Interviewer: The target is ATP phosphoribosyltransferase from Blumeria graminis f. sp. tritici, possibly just one domain of it: MPKLIYLAAQRFVLCQYNMERAILDSALKITPGKRAPTINALEEEGWVAVSAMVEKKEIATIMDQLAKVGATDILILNIVNSRGI

The starting design is a 93-residue minibinder: DDDDVEEQLFELFELFAPRIERAKSPKSALNAIQTFLIALKILERLNPDNEFVREIVAALKSMKASMRKDRSMELFRKLWSRFKARVEARRRS

Co-folded model of the target and the binder:
């Protein structure tokens, strides 16, 4: 129980998406992250992969907003712990 | 605990593997591998004592490094096949 609780950080999941660098600022306003999001260049020119921790309660809203500003390959990754116990 | 962490790794693999396998150029393969590596490194950071996660992160880093030096689809498919086999072998054991 205790180690699953701290691993979950219960309130957060990872949101990962690809984005054109030219319009990245719009996406960063949607997923500012608890700490600065991780931004990594992709081999495709002008594109980045963004990884940010988001609150579980905001997932549906965040995914809709990201799609509207042009993010692609939007994934919600249950890395922080999917423990229901 | 370790079973939960390995299940997360297998779930990540299932999410990212199709994207990696659909790559038609070394650039797109490297892009897909990079996105998978980002997720795995987070899993590793949250579970620093898990030997399997550490091993898989190291393997994927090595694959990425080799592909950056030799931008060949033939090398990519060979290395990806080896990586898949490693993950699948763990899942069966």

How does it sit?

Designer: Every structure and outcome here is computed, with nothing measured experimentally. Binder helix 1 rests Q8, L12 and F16 on a hydrophobic strand patch formed by the target's L75, L77 and I79, while R19 makes a salt bridge to target D73. Helix 2 runs from the target's L42–E44 loop across its strands, meeting N40, Q16, L14 and I79. Binder R68 and R71 both pair with target E43.

Interviewer: Binder D1, at the chain's tip, has no lasting target contact. Does D1→E tighten or loosen the complex?

Designer: Neither; the modelled complex is about as good, so the starting design remains the incumbent, our best so far. E1 only grazes target S82 and R83, probably too lightly to matter.

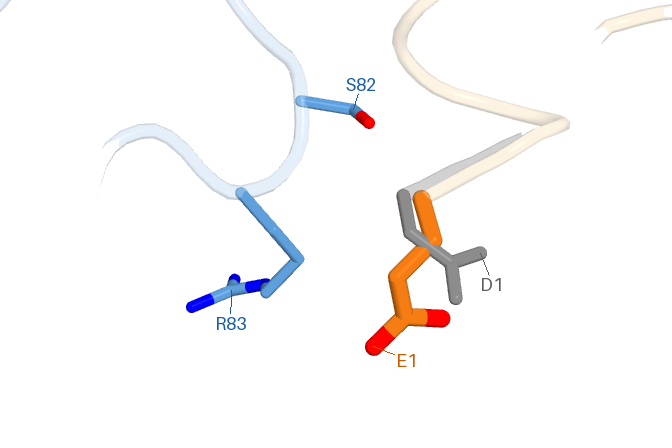
D1→E near target S82 and R83, with the old side chain in gray, the new in orange and target residues in blue. Each close-up shows one of several predicted models, with close polar atoms joined by dashes; the text follows the consensus of the predictions, so the two can differ.

Interviewer: Binder R71 reaches from a loop to pair with target E43. Does R71→Y increase binding, decrease it or leave it unchanged?

Designer: Predicted binding is essentially unchanged, and the incumbent stays. Tyrosine only brushes E43. This salt bridge seems dispensable, perhaps because binder R68 supplies another.

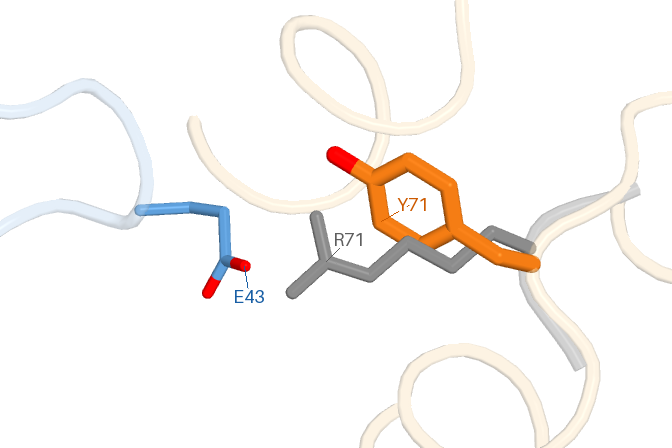
R71→Y beside target E43.

Interviewer: Binder A39, on helix 2, lightly touches target Q16, L77 and I79. Is A39→Y favourable or unfavourable?

Designer: Strongly unfavourable in the prediction, so it is dropped. The candidate has no reliable placement on the target. Alanine probably fits a tight space where a tyrosine ring would force the surfaces apart.

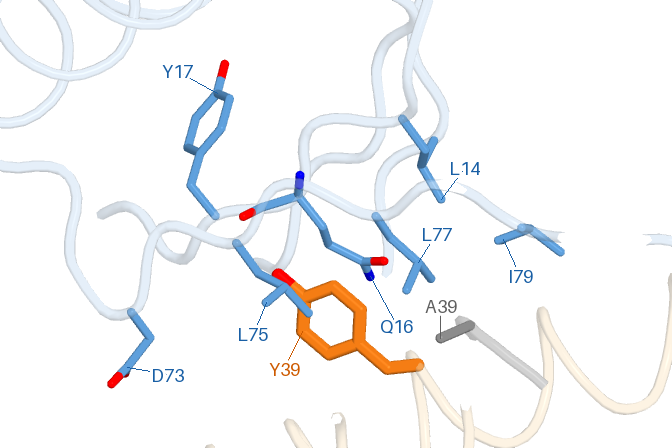
A39→Y among target residues including Q16, L75, L77 and I79.

Interviewer: Take D1→Q, L12→Q and K27→R together. Binder D1 is free, L12 rests on target L77 and I79, and K27 lies against target E43 and E44. Tighter or looser?

Designer: Neither, by the model's estimate, and none is kept. Q1 stays free, Q12 retains I79, R27 retains E44, and binder R19 gains a hydrogen bond to the backbone of target D73. Small gains and losses may cancel.

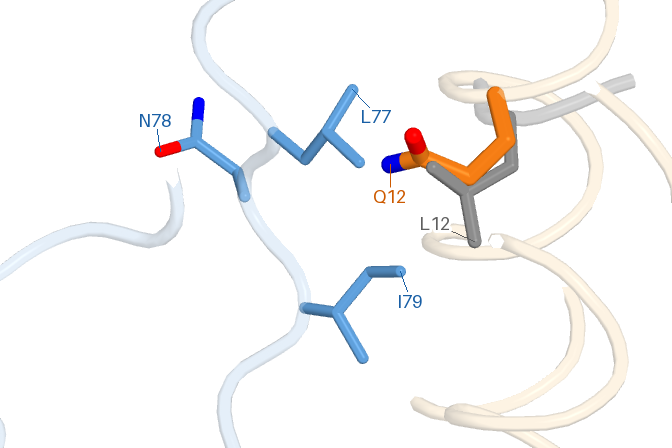
L12→Q near target L77, N78 and I79.

Interviewer: How would you classify L12→F, L30→W and Q34→K? Binder L12 covers target L77 and I79, while on helix 2, L30 meets target E43 and Q34 skims target N40 and A41.

Designer: Predicted binding decreases, and the incumbent holds. No dependable complex emerges. The larger rings may crowd the interface, but no single substitution can be blamed.

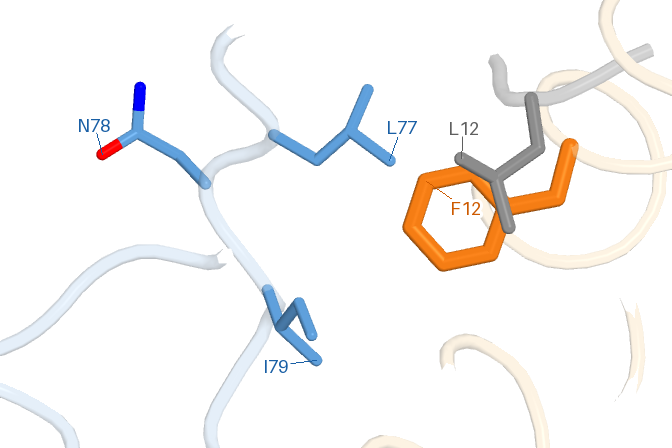
L12→F near target L77, N78 and I79.

Interviewer: Binder V5, early in helix 1, has no stable target contact. Is V5→I favourable?

Designer: It is predicted to be favourable, and this candidate becomes the incumbent. I5 has no stable contact either, so the contacts don't explain the gain. Isoleucine suits a helix somewhat better than valine, which might help.

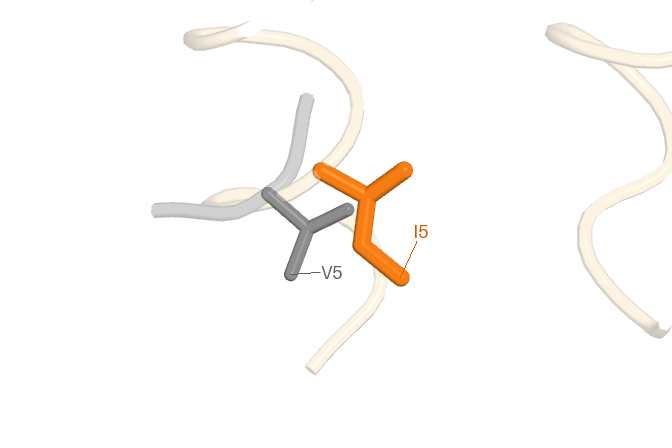
V5→I, with no target residue close enough to draw.

Interviewer: Binder I38, on helix 2, leans on target N40. Does I38→A tighten or loosen the complex?

Designer: It greatly loosens the modelled complex and is discarded. The binder no longer finds a convincing position. A lone methyl group is probably too short to reach the target's strands here.

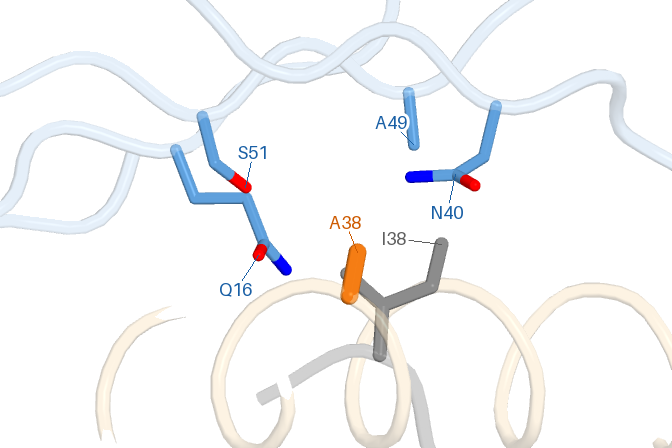
I38→A facing target Q16, N40, A49 and S51.

Interviewer: In the incumbent, binder L15 on helix 1 touches target L75, K27 touches target E44, and I38 touches target N40. What do L15→I, K27→R and I38→Q do to binding?

Designer: Computed binding increases, and all three join V5→I. I15 covers target L75 and L77, and R27 lies against target E43. Binder Q38 nestles against target T38, N40 and A49, hydrogen bonding to the backbones of T38 and A49 and also to N40 and S51. An amide both donates and accepts hydrogen bonds, which suits this polar patch. That is a plausible source of the gain, though the substitutions come together and the credit can't be divided.

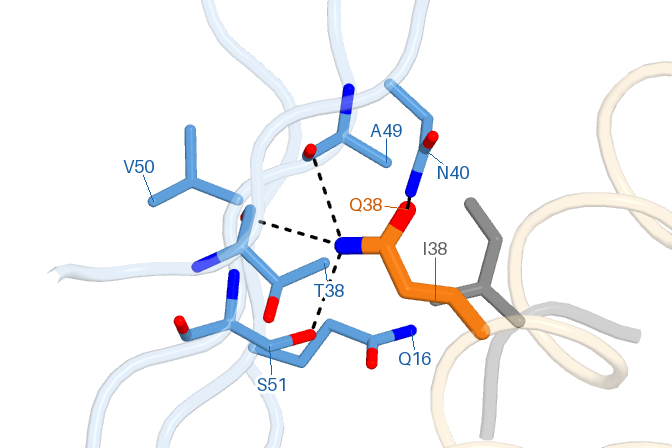
I38→Q among target residues including T38, N40, A49 and S51.

Interviewer: Binder R19 pairs with target D73 and lies over target L75. Is R19→E favourable or unfavourable?

Designer: Very unfavourable, the model predicts, so arginine stays. There is no trustworthy bound arrangement. Reversing the charge likely turns attraction to D73 into repulsion.

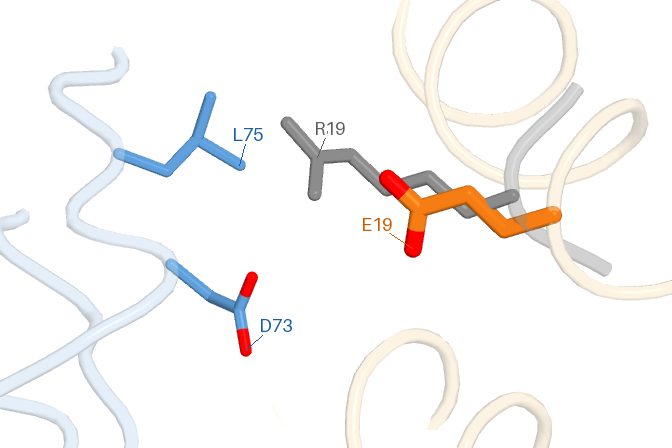
R19→E beside target D73 and L75.

Interviewer: Consider D4→F, Q8→Y and E11→G on binder helix 1. D4 has no steady partner, Q8 now rests on target V80 and hydrogen bonds to its backbone, and E11 grazes target N78. Tighter or looser?

Designer: Much looser in the model, with no reliable placement, and the incumbent stands. Losing the glutamine's hydrogen bond could matter, as could putting flexible glycine in a helix, but this candidate can't separate them.

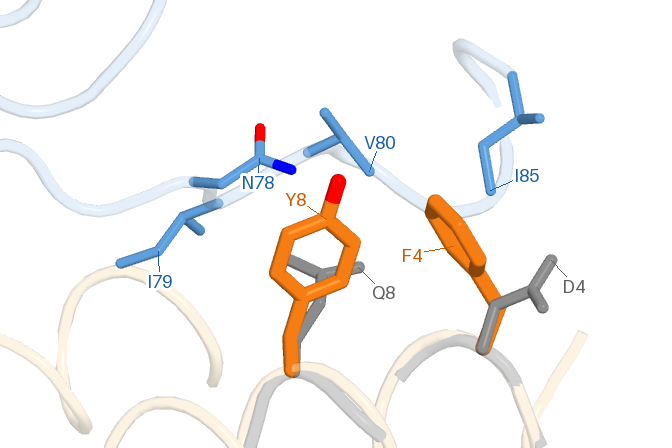
Q8→Y and D4→F laid onto the earlier pose, near target N78, I79, V80 and I85.

Interviewer: And Q8→H alone, replacing that same partner of target V80? Increased, decreased or unchanged?

Designer: Predicted binding decreases sharply, so Q8 is retained. The binder's position becomes uncertain. Histidine can form hydrogen bonds, but its ring may not reach the backbone the way a flexible glutamine does.

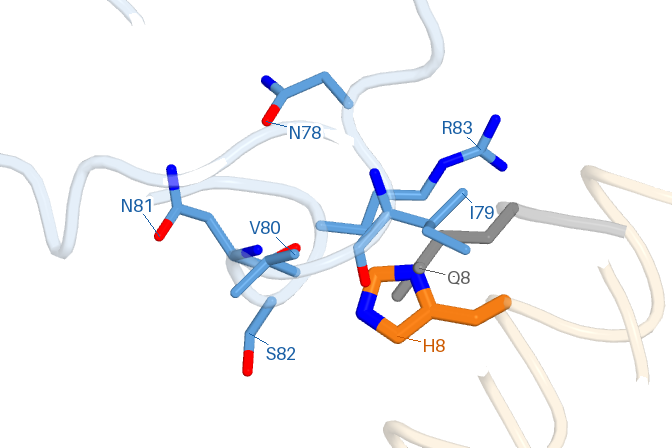
Q8→H alongside target N78 through R83.

Interviewer: Binder L30 sits against target E43. Is L30→M favourable or unfavourable?

Designer: Strongly unfavourable by prediction, and leucine stays. M30 still touches E43. Elsewhere, the binder gains a hydrogen bond to target Q16, but loses those to target N81 and the E44 backbone, along with packing against target T38. Methionine may shift how helix 2 sits, though the local contact doesn't explain so large a drop.

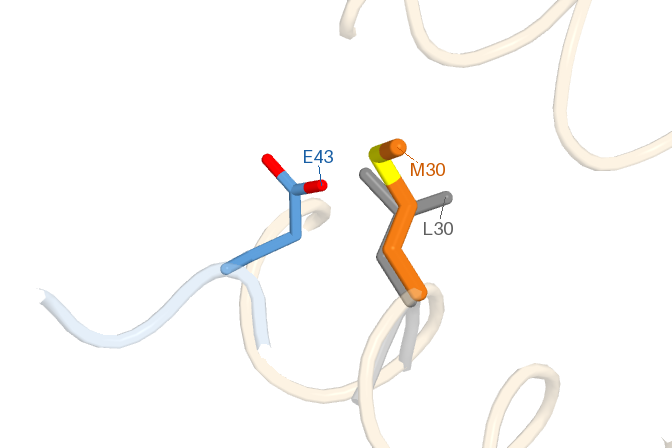
L30→M beside target E43.

Interviewer: Binder R68, on helix 3, forms a salt bridge with target E43. Does R68→P tighten or loosen things?

Designer: It loosens the computed complex severely and is rejected. No clear docking remains. Proline removes the charge and tends to break helices, so the damage could involve the fold as well as the salt bridge.

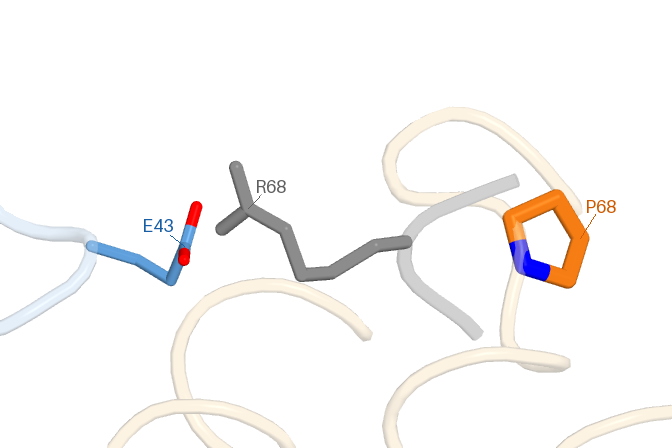
R68→P laid onto the earlier pose, near target E43.

Interviewer: Classify R19→F, R45→D and R71→N. Binder R19 pairs with target D73 and touches L75, R45 on helix 2 brushes target T38, and R71 pairs with target E43.

Designer: Expected binding is greatly decreased, with no credible complex, so nothing carries forward. Removing three arginines and adding an acid probably suits these acidic target loops poorly. Earlier candidates point more to R19 than R71, but that is an inference.

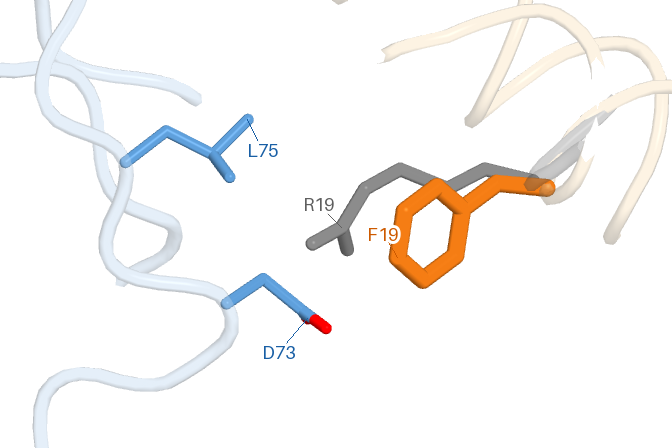
R19→F laid onto the earlier pose, near target D73 and L75.

Interviewer: Back at binder L30, against target E43, is L30→R favourable?

Designer: It is predicted to be highly unfavourable, and the incumbent remains. The model can't place this candidate with confidence. A nearby acid doesn't guarantee a salt bridge. Taken with methionine, this suggests that leucine's compact, branched shape matters here.

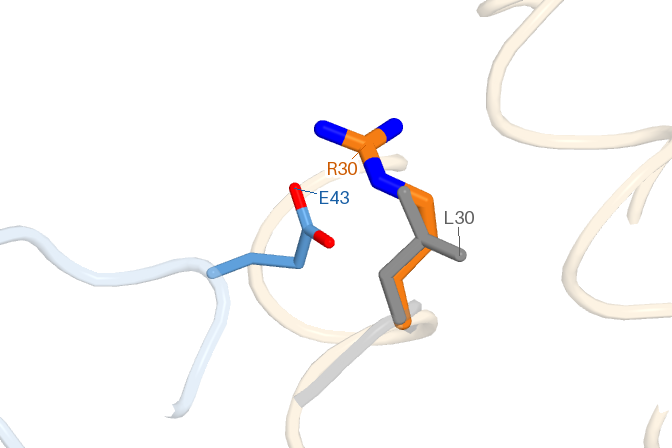
L30→R beside target E43.

Interviewer: Binder E11 makes only glancing contact with target N78. Does E11→F tighten or loosen the complex?

Designer: It loosens the modelled complex greatly, so E11 stays. No dependable pose remains, and such a faint original contact doesn't explain why. Glutamate may support the binder's own helix or polar surface.

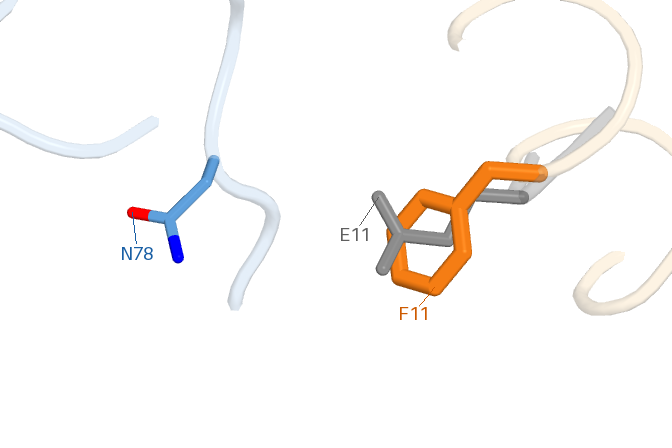
E11→F near target N78.

Interviewer: Binder N31, on helix 2, touches target L42 and E43 and hydrogen bonds to the backbones of E43 and E44. How does N31→D affect binding?

Designer: Predicted binding increases, making this the incumbent. D31 keeps those contacts, although it brings a negative charge near target E44, and binder L46 loses its backbone hydrogen bond to target N81. A carboxylate may accept hydrogen bonds from the loop's backbone strongly enough to outweigh those costs.

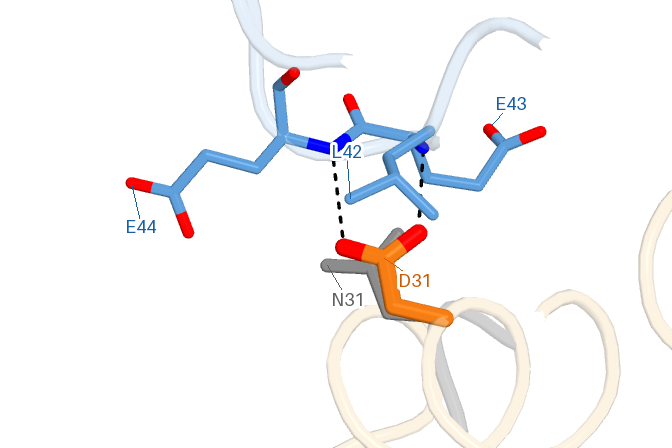
N31→D against target L42, E43 and E44.

Interviewer: Binder S25 in a loop, S28 on helix 2 and R90 on helix 4 all lack lasting target contacts. Are S25→T, S28→R and R90→K favourable or unfavourable?

Designer: Neither; together they look neutral in the model and aren't kept. Binder Q8 picks up contact with target I79, but the new side chains have no steady target partners, which probably explains the indifference.

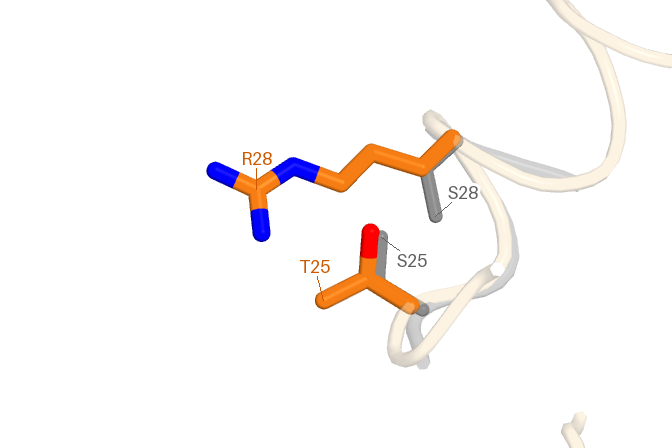
S25→T and S28→R, with no target residue close enough to draw.

Interviewer: Which design is best overall?

Designer: The one carrying V5→I, L15→I, K27→R, N31→D and I38→Q. It is predicted to be far better than the start, with a confidently modelled interface: DDDDIEEQLFELFEIFAPRIERAKSPRSALDAIQTFLQALKILERLNPDNEFVREIVAALKSMKASMRKDRSMELFRKLWSRFKARVEARRRS

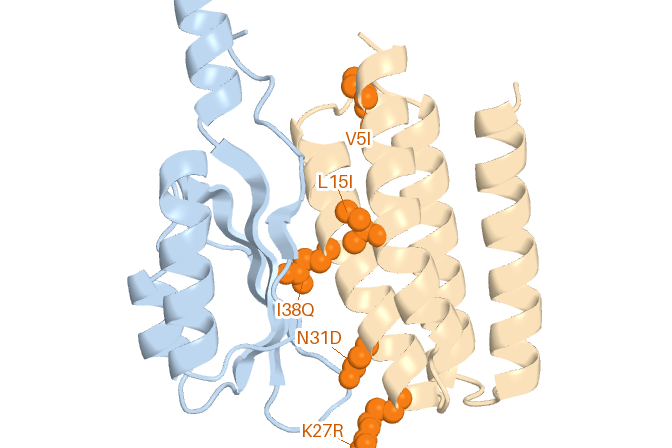
The whole final complex, with the target in pale blue, the binder in pale orange and side chains that differ from the start as orange spheres.

Interviewer: What does this target want from a binder?

Designer: The predictions favour hydrophobic side chains at binder positions 12, 15, 16, 42 and 43, covering the target's L14, L75, L77 and I79, although glutamine at 12 is tolerated in one combination. Beside that patch, they favour arginine at 19 for target D73 and glutamine at 8 near target V80.

Binder position 38 appears to need reach, with glutamine matching the polar patch around target N40 and S51, while 39 does better small. At the target's L42–E44 loop, the predictions favour aspartate at binder position 31 to engage the backbone, leucine at 30, and arginine at 68 to pair with E43. Binder R71 looks more replaceable.

They argue against a bulky ring at 39, truncation at 38, charge reversal at 19, proline at 68 and longer side chains at 30. Light contact is no promise that a position is free to change, either: the model prefers isoleucine at 5 and glutamate at 11, though neither makes much contact with the target.